A glycine sits in a loop at this site on the target, a GIY-YIG domain-containing protein from Thermofilaceae. With no side chain, it leaves its backbone open to an approaching binder, here a helical minibinder of 65 residues. All structures and binding effects below come from computation, and none has been measured.

Target: MPVLRLVDVTPDTLTLPRKPCVYALLWVRSGKPVPIPRVLAVDPKGILYIASTENLKRRVASNLLKHLQAARQGARTQHRMHAFVIALQYTGMIDKVREDELQLAYKQYPDILTAARVERAVLAAYMKRYGEPPPMNLYLSKKHLLTQPLQPDPELLEALGLPRAT

Starting binder: MKEDIEFFKREYKKIFEKYMDGKINRKEFRKKVKELLKKLPEEVKEELKKRLFFFSIFELLEKFS

Edits are always to the binder, and each variant is built on and compared with the current lead, initially the starting design.

## Variant 1: Y12F, L52F, K63R

Y12, in helix 1, rests against target V39, L40 and that glycine, G131, hydrogen bonding to its backbone. L52, in helix 3, meets target R38 and V39; K63 has no stable partner. The variant is a much poorer predicted binder. Both phenylalanines keep the old neighbors and R63 grazes target Y90, but F12 lacks the hydroxyl for the hydrogen bond, the likeliest cost.

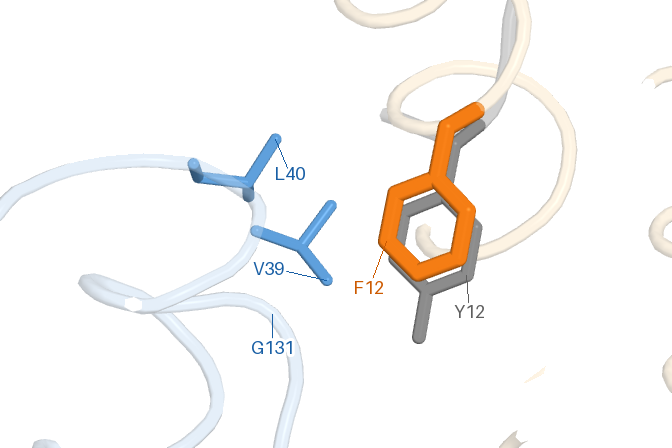
Y12F beside target V39, L40 and G131, with the old side chain gray, the new one orange and target residues blue. Each close-up shows one of several predicted models, with close polar atoms joined by dashes; a bond that most other predictions lack is treated as absent in the text.

## Variant 2: Y19H, F29H

Y19 lies against target K142, while F29, in helix 2, makes no lasting target contact. The pair is computed to be unfavorable. H19 still meets K142 and H29 brushes it, so the contacts explain little; smaller, more polar rings may pack less well.

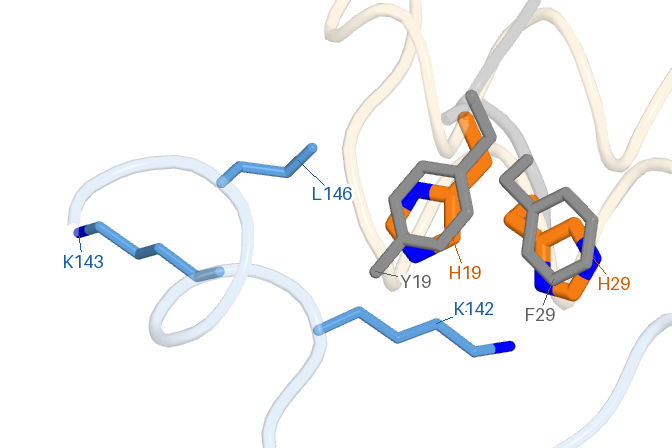
Y19H and F29H near target K142, K143 and L146.

## Variant 3: L48M, F54P

L48, in helix 3, is off the interface, and F54, in the following loop, touches target T91. This is a better predicted binder, and both edits carry forward. P54 meets target M93, and binder I57 gains a backbone hydrogen bond to target E132, although L52 leaves target V39. Proline may stiffen the loop helpfully, but M48 could contribute indirectly.

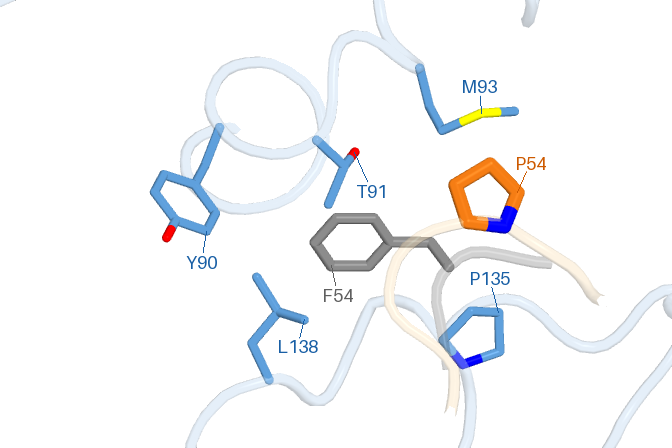
F54P with target Y90, T91, M93, P135 and L138.

## Variant 4: K9H, Y12E

K9 skims target V39 and L40, which Y12 covers along with G131. The edits are computed to be strongly unfavorable, and no reliable bound arrangement emerges. Replacing a ring with a short, charged side chain probably suits this nonpolar patch badly.

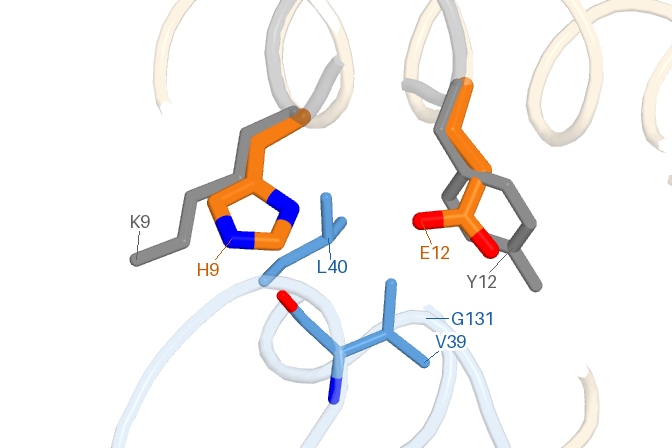
Y12E and K9H overlaid on the earlier pose, by target V39, L40 and G131.

## Variant 5: K18L, M20L, F55Y, I57S

K18 has no target partner, and M20 touches target M127. In the loop, F55 meets target Y90 and T91, while I57 contacts target V39 and bonds to E132. The result is a better predicted binder and becomes the current lead. L20 reaches target M127, K128 and L146, and S57 adds another hydrogen bond to E132. Y55 keeps its neighbors and L18 stays off the interface. Broader packing and a hydroxyl beside a carboxylate are both plausible gains.

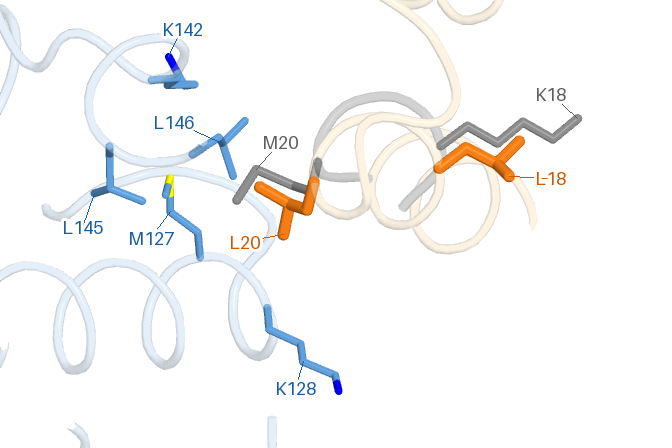
M20L and K18L near target M127, K128, K142, L145 and L146.

## Variant 6: Y19F, L52F, F53Q

Y19 touches target K142, and L52 target R38. F53 covers a hydrophobic patch of target W27, I36, P37, M93 and P135, with a backbone hydrogen bond to P37. This combination is a far poorer predicted binder. F19 and F52 stay in contact, but Q53 disengages, the binder shifts, and Y55 moves onto part of the patch. Polar glutamine probably cannot do the ring's job.

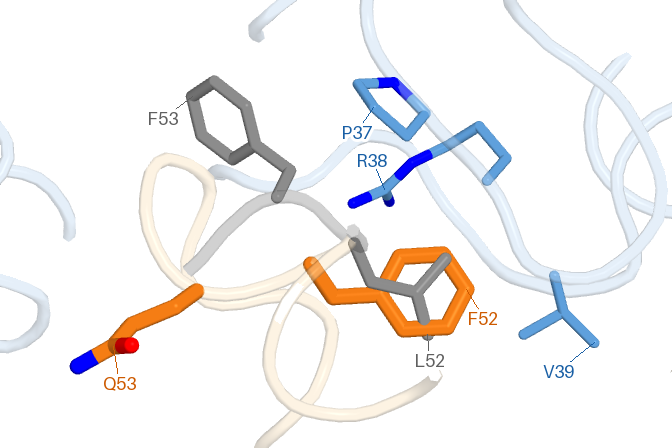
F53Q and L52F by target P37, R38 and V39, with the old binder overlaid on the new pose.

## Variant 7: K9R, L20F, L52Q

K9 rests on target L40, L20 on target M127, K128 and L146, and L52 on target R38. Together the edits are computed to be unfavorable. R9 gains a hydrogen bond to the target's V39 backbone, but F20 trades target L146 for A124, Q52 only grazes target P37, and F53 loses its backbone bond. Looser packing around the loop may outweigh the new bond.

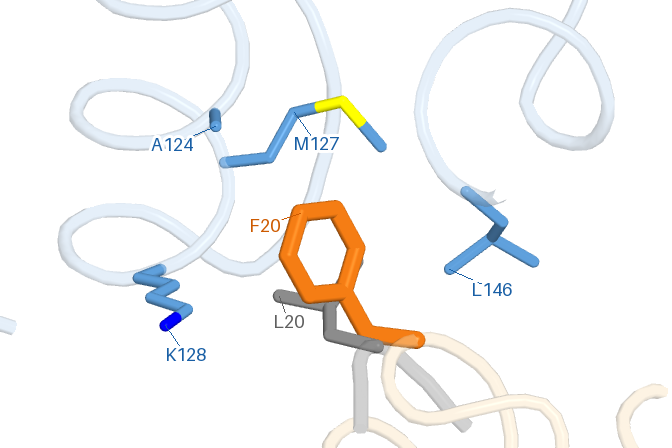
L20F among target A124, M127, K128 and L146.

## Variant 8: Y12Q, E17K, L52M

Y12 holds target V39, L40 and G131, L52 touches target R38, and E17 has no regular contact. The variant is a much poorer predicted binder, with no dependable placement on the target. Glutamine can donate a hydrogen bond, but likely lacks tyrosine's reach and flat packing surface.

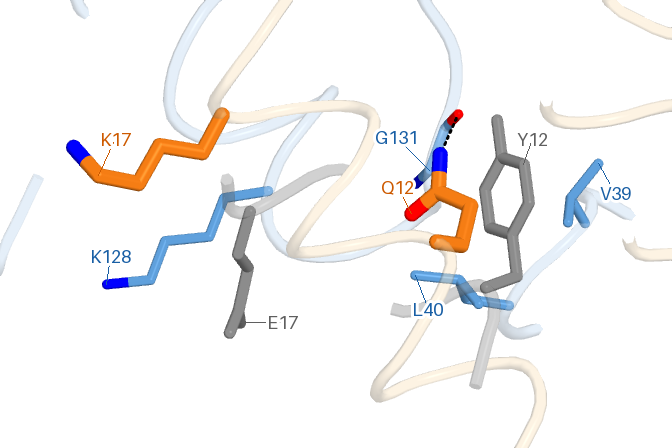
Y12Q and E17K near target V39, L40, K128 and G131.

## Variant 9: F16T, L52F, Y55N

F16 lies over target M127 and G131, L52 against target R38, and Y55 against target Y90 and T91. The set is computed to be highly unfavorable. T16 hardly reaches its partners, F52 switches to target V39, and F53 loses its backbone bond. N55 bonds to the target's P135 backbone, apparently too little compensation for the lost packing.

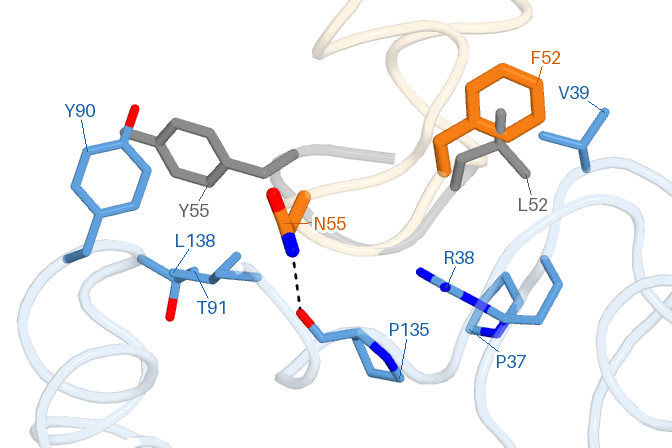
Y55N and L52F with target P37, R38, V39, Y90, T91, P135 and L138.

## Variant 10: D21E, S65D

Neither D21, in helix 1, nor the terminal S65 engages the target. The variant is a poorer predicted binder. Neither replacement touches the target either, so the contacts offer no explanation.

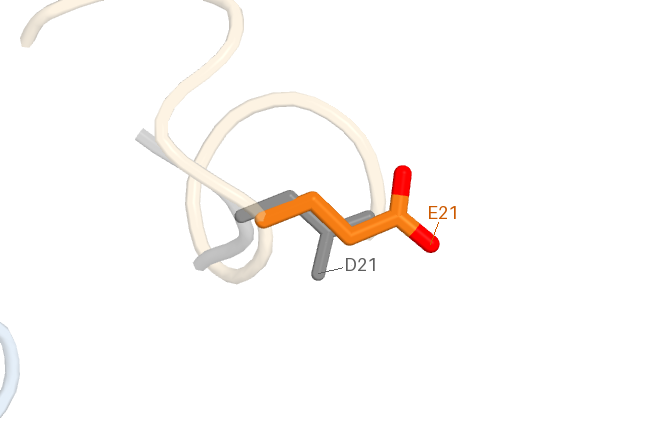
D21E, with no target residue near enough to draw.

## Variant 11: K13R, L20H, R51M

K13 meets target L40, L20 spans target M127, K128 and L146, and R51 brushes target P37. These edits are computed to be unfavorable. R13 and M51 keep the old contacts. H20 bonds to the target's A124 backbone but gives up M127 and L146, suggesting that nonpolar packing matters more here.

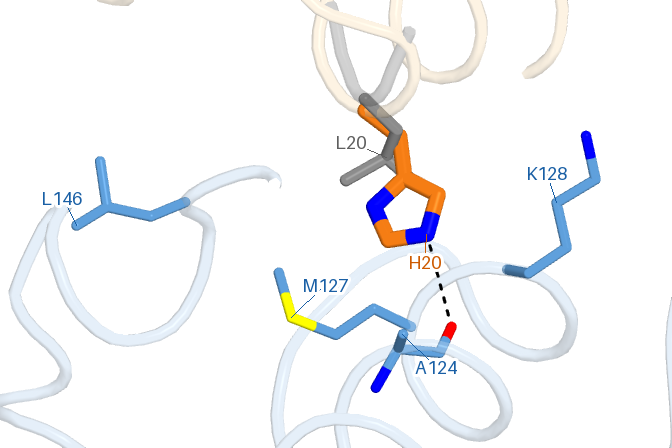
L20H beside target A124, M127, K128 and L146.

## Variant 12: F16V, R30F, F58K

F16 covers target M127 and G131, R30 has no target partner, and F58, in helix 4, skims target V39. The trio is computed to be favorable and becomes the current lead. V16 keeps G131, F30 stays off the interface, and K58 packs against target Y90 and bonds to its backbone.

The binder also shifts. Y19 picks up target M127 and a hydrogen bond to the S141 backbone. Y55 replaces F53 on the hydrophobic patch, its backbone bonding to target R38. The smaller valine may permit this reseating, though no edit is tested alone.

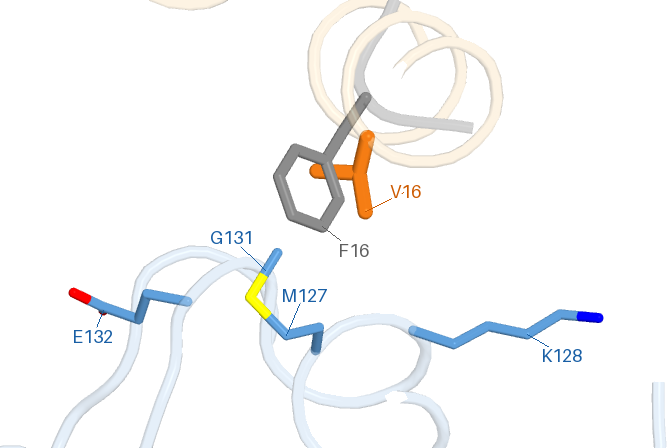
F16V near target M127, K128, G131 and E132.

## Variant 13: Y12F, P54F, Y55F

Y12 bonds to target G131, P54 touches target K96, and Y55 covers target W27, I36, P37 and M93. This is a far poorer predicted binder. F55 stays on the patch and F54 turns to target P37, while F12 again loses its hydrogen bond. That loss and a less constrained loop are both suspects.

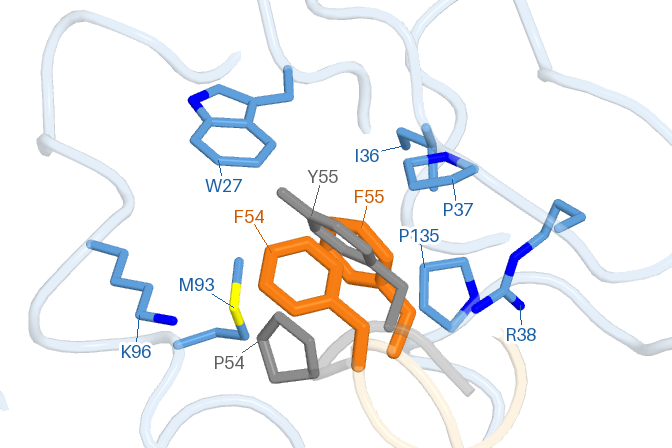
Y55F and P54F with target W27, I36, P37, R38, M93, K96 and P135.

## Variant 14: Y19K, Y55F, S57T, K58F

Y19 engages target M127, S141 and K142, Y55 occupies the patch, S57 grazes target E132, and K58 bonds to target Y90. The combination is computed to be unfavorable. T57 bonds to target E132 and Y139, but K19 meets only target L145, F55 retreats to target Y90 and T91, and F58 loses Y90. Those losses likely dominate.

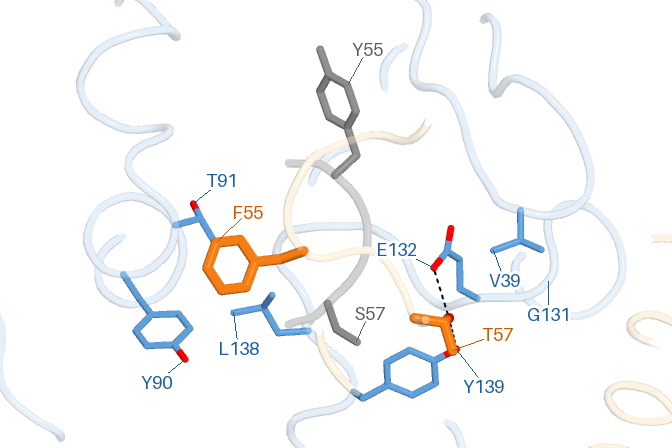
Y55F and S57T near target V39, Y90, T91, E132 and Y139, with the old binder overlaid on the new pose.

## Variant 15: E17P, Y19K, L52F, S56P

E17 brushes target K128, Y19 holds target M127, S141 and K142, L52 meets target R38 and V39, and S56 hydrogen bonds to target E132. A much poorer predicted binder results. The binder moves, P17, K19 and P56 all lose contact, and F52 keeps only V39. Proline may distort helix 1, and at 56 it cannot donate serine's hydrogen bond.

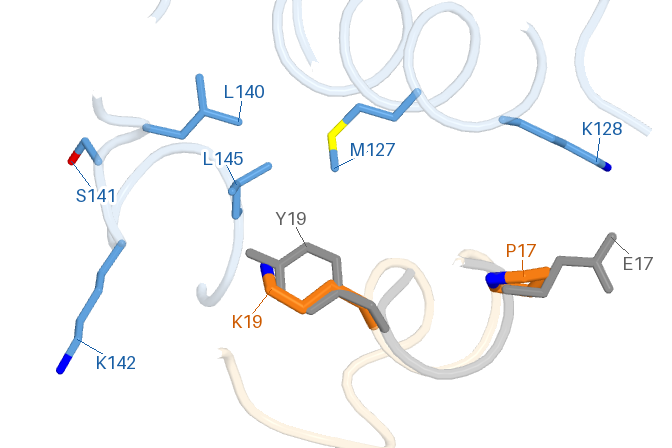
Y19K and E17P near target M127, K128, L140, S141, K142 and L145.

## Variant 16: R51K, Y55F, F64Y

R51 skims target P37, Y55 sits on the patch, and F64 is off the interface. The edits are computed to be strongly unfavorable. K51 keeps its light contact, F55 retains its partners and adds target P135, and Y64 grazes target V39. Nothing in those contacts accounts for the drop.

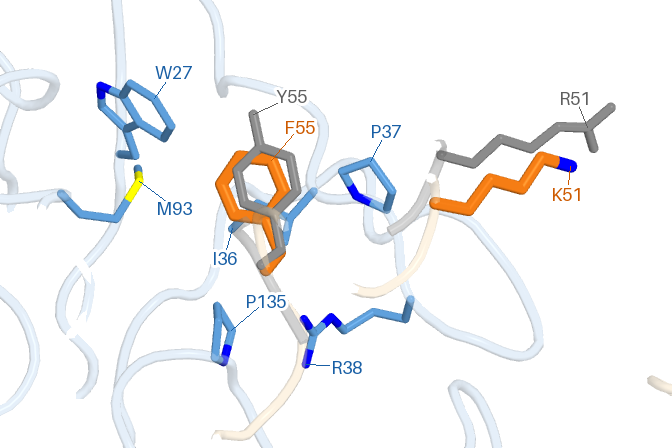
Y55F and R51K by target W27, I36, P37, R38, M93 and P135.

## Variant 17: K9W, V16Q, S57L

K9 touches target L40, V16 target G131, and S57, lightly, target E132. This variant is a far poorer predicted binder, with no trustworthy bound structure. All three side chains grow and may crowd the reseated interface.

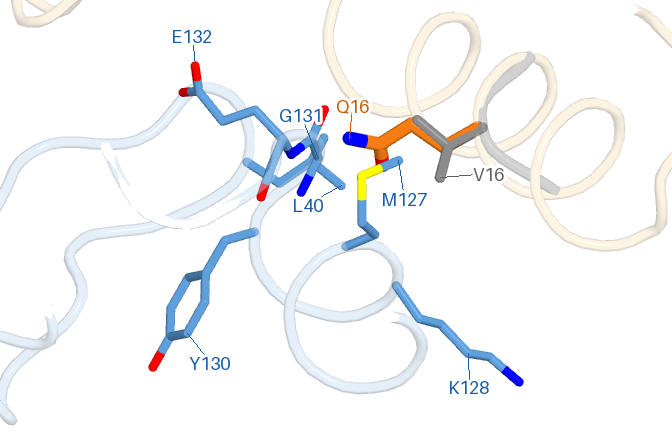
V16Q overlaid on the earlier pose, near target L40, M127, K128, Y130, G131 and E132.

## Variant 18: G22F, R26W, Y55V

G22 and R26 brush target L146 and L140 respectively, while Y55 covers the patch. The set is computed to be very unfavorable. The binder shifts, with F22 reaching target L146, T147 and Q148, and W26 meeting target M127. V55 leaves the patch for target L138, probably too small to replace the ring.

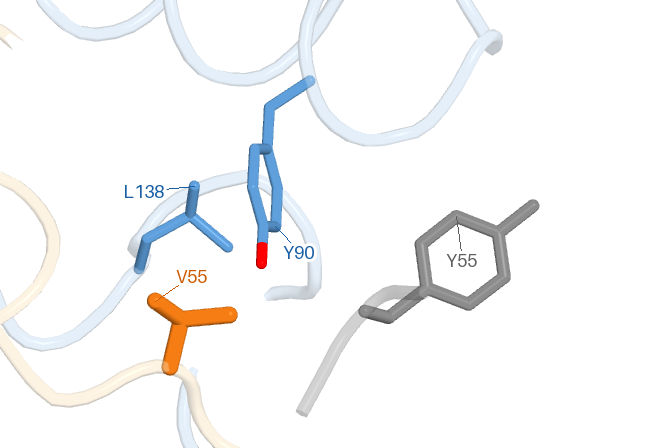
Y55V by target Y90 and L138, with the old binder overlaid on the new pose.

## What the target wants

The best design is variant 12, which also carries the edits of variants 3 and 5. It is a far better predicted binder than the start, with a confidently modelled interface.

Final binder: MKEDIEFFKREYKKIVELYLDGKINRKEFFKKVKELLKKLPEEVKEEMKKRLFPYSSKELLEKFS

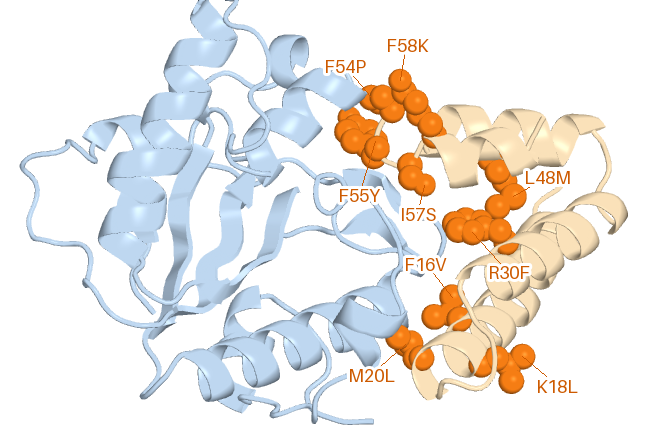
The final complex, with the target pale blue, the binder pale orange and side chains that differ from the start as orange spheres.

Since edits always come in groups, single-position preferences are inferences. On helix 1, the predictions favor Y12 most clearly, with its ring on target V39 and L40 and its hydroxyl at the G131 backbone. They also favor a compact nonpolar residue at 16, tyrosine at 19 for target M127, S141 and K142, and leucine at 20 for target M127 and K128.

Around the binder's loop, they favor an aromatic ring on the target's W27, I36, P37 and M93 patch, finally supplied by Y55. Supporting it are L52 against target R38 and V39, proline at 54, a hydrogen bond donor at 56 for target E132, and lysine at 58 for target Y90.

The predictions argue against replacing Y12, Y19 or Y55, even with phenylalanine, and against phenylalanine at 52 or proline within helix 1. Gaining a hydrogen bond while giving up nonpolar packing is also often a poor trade in these models.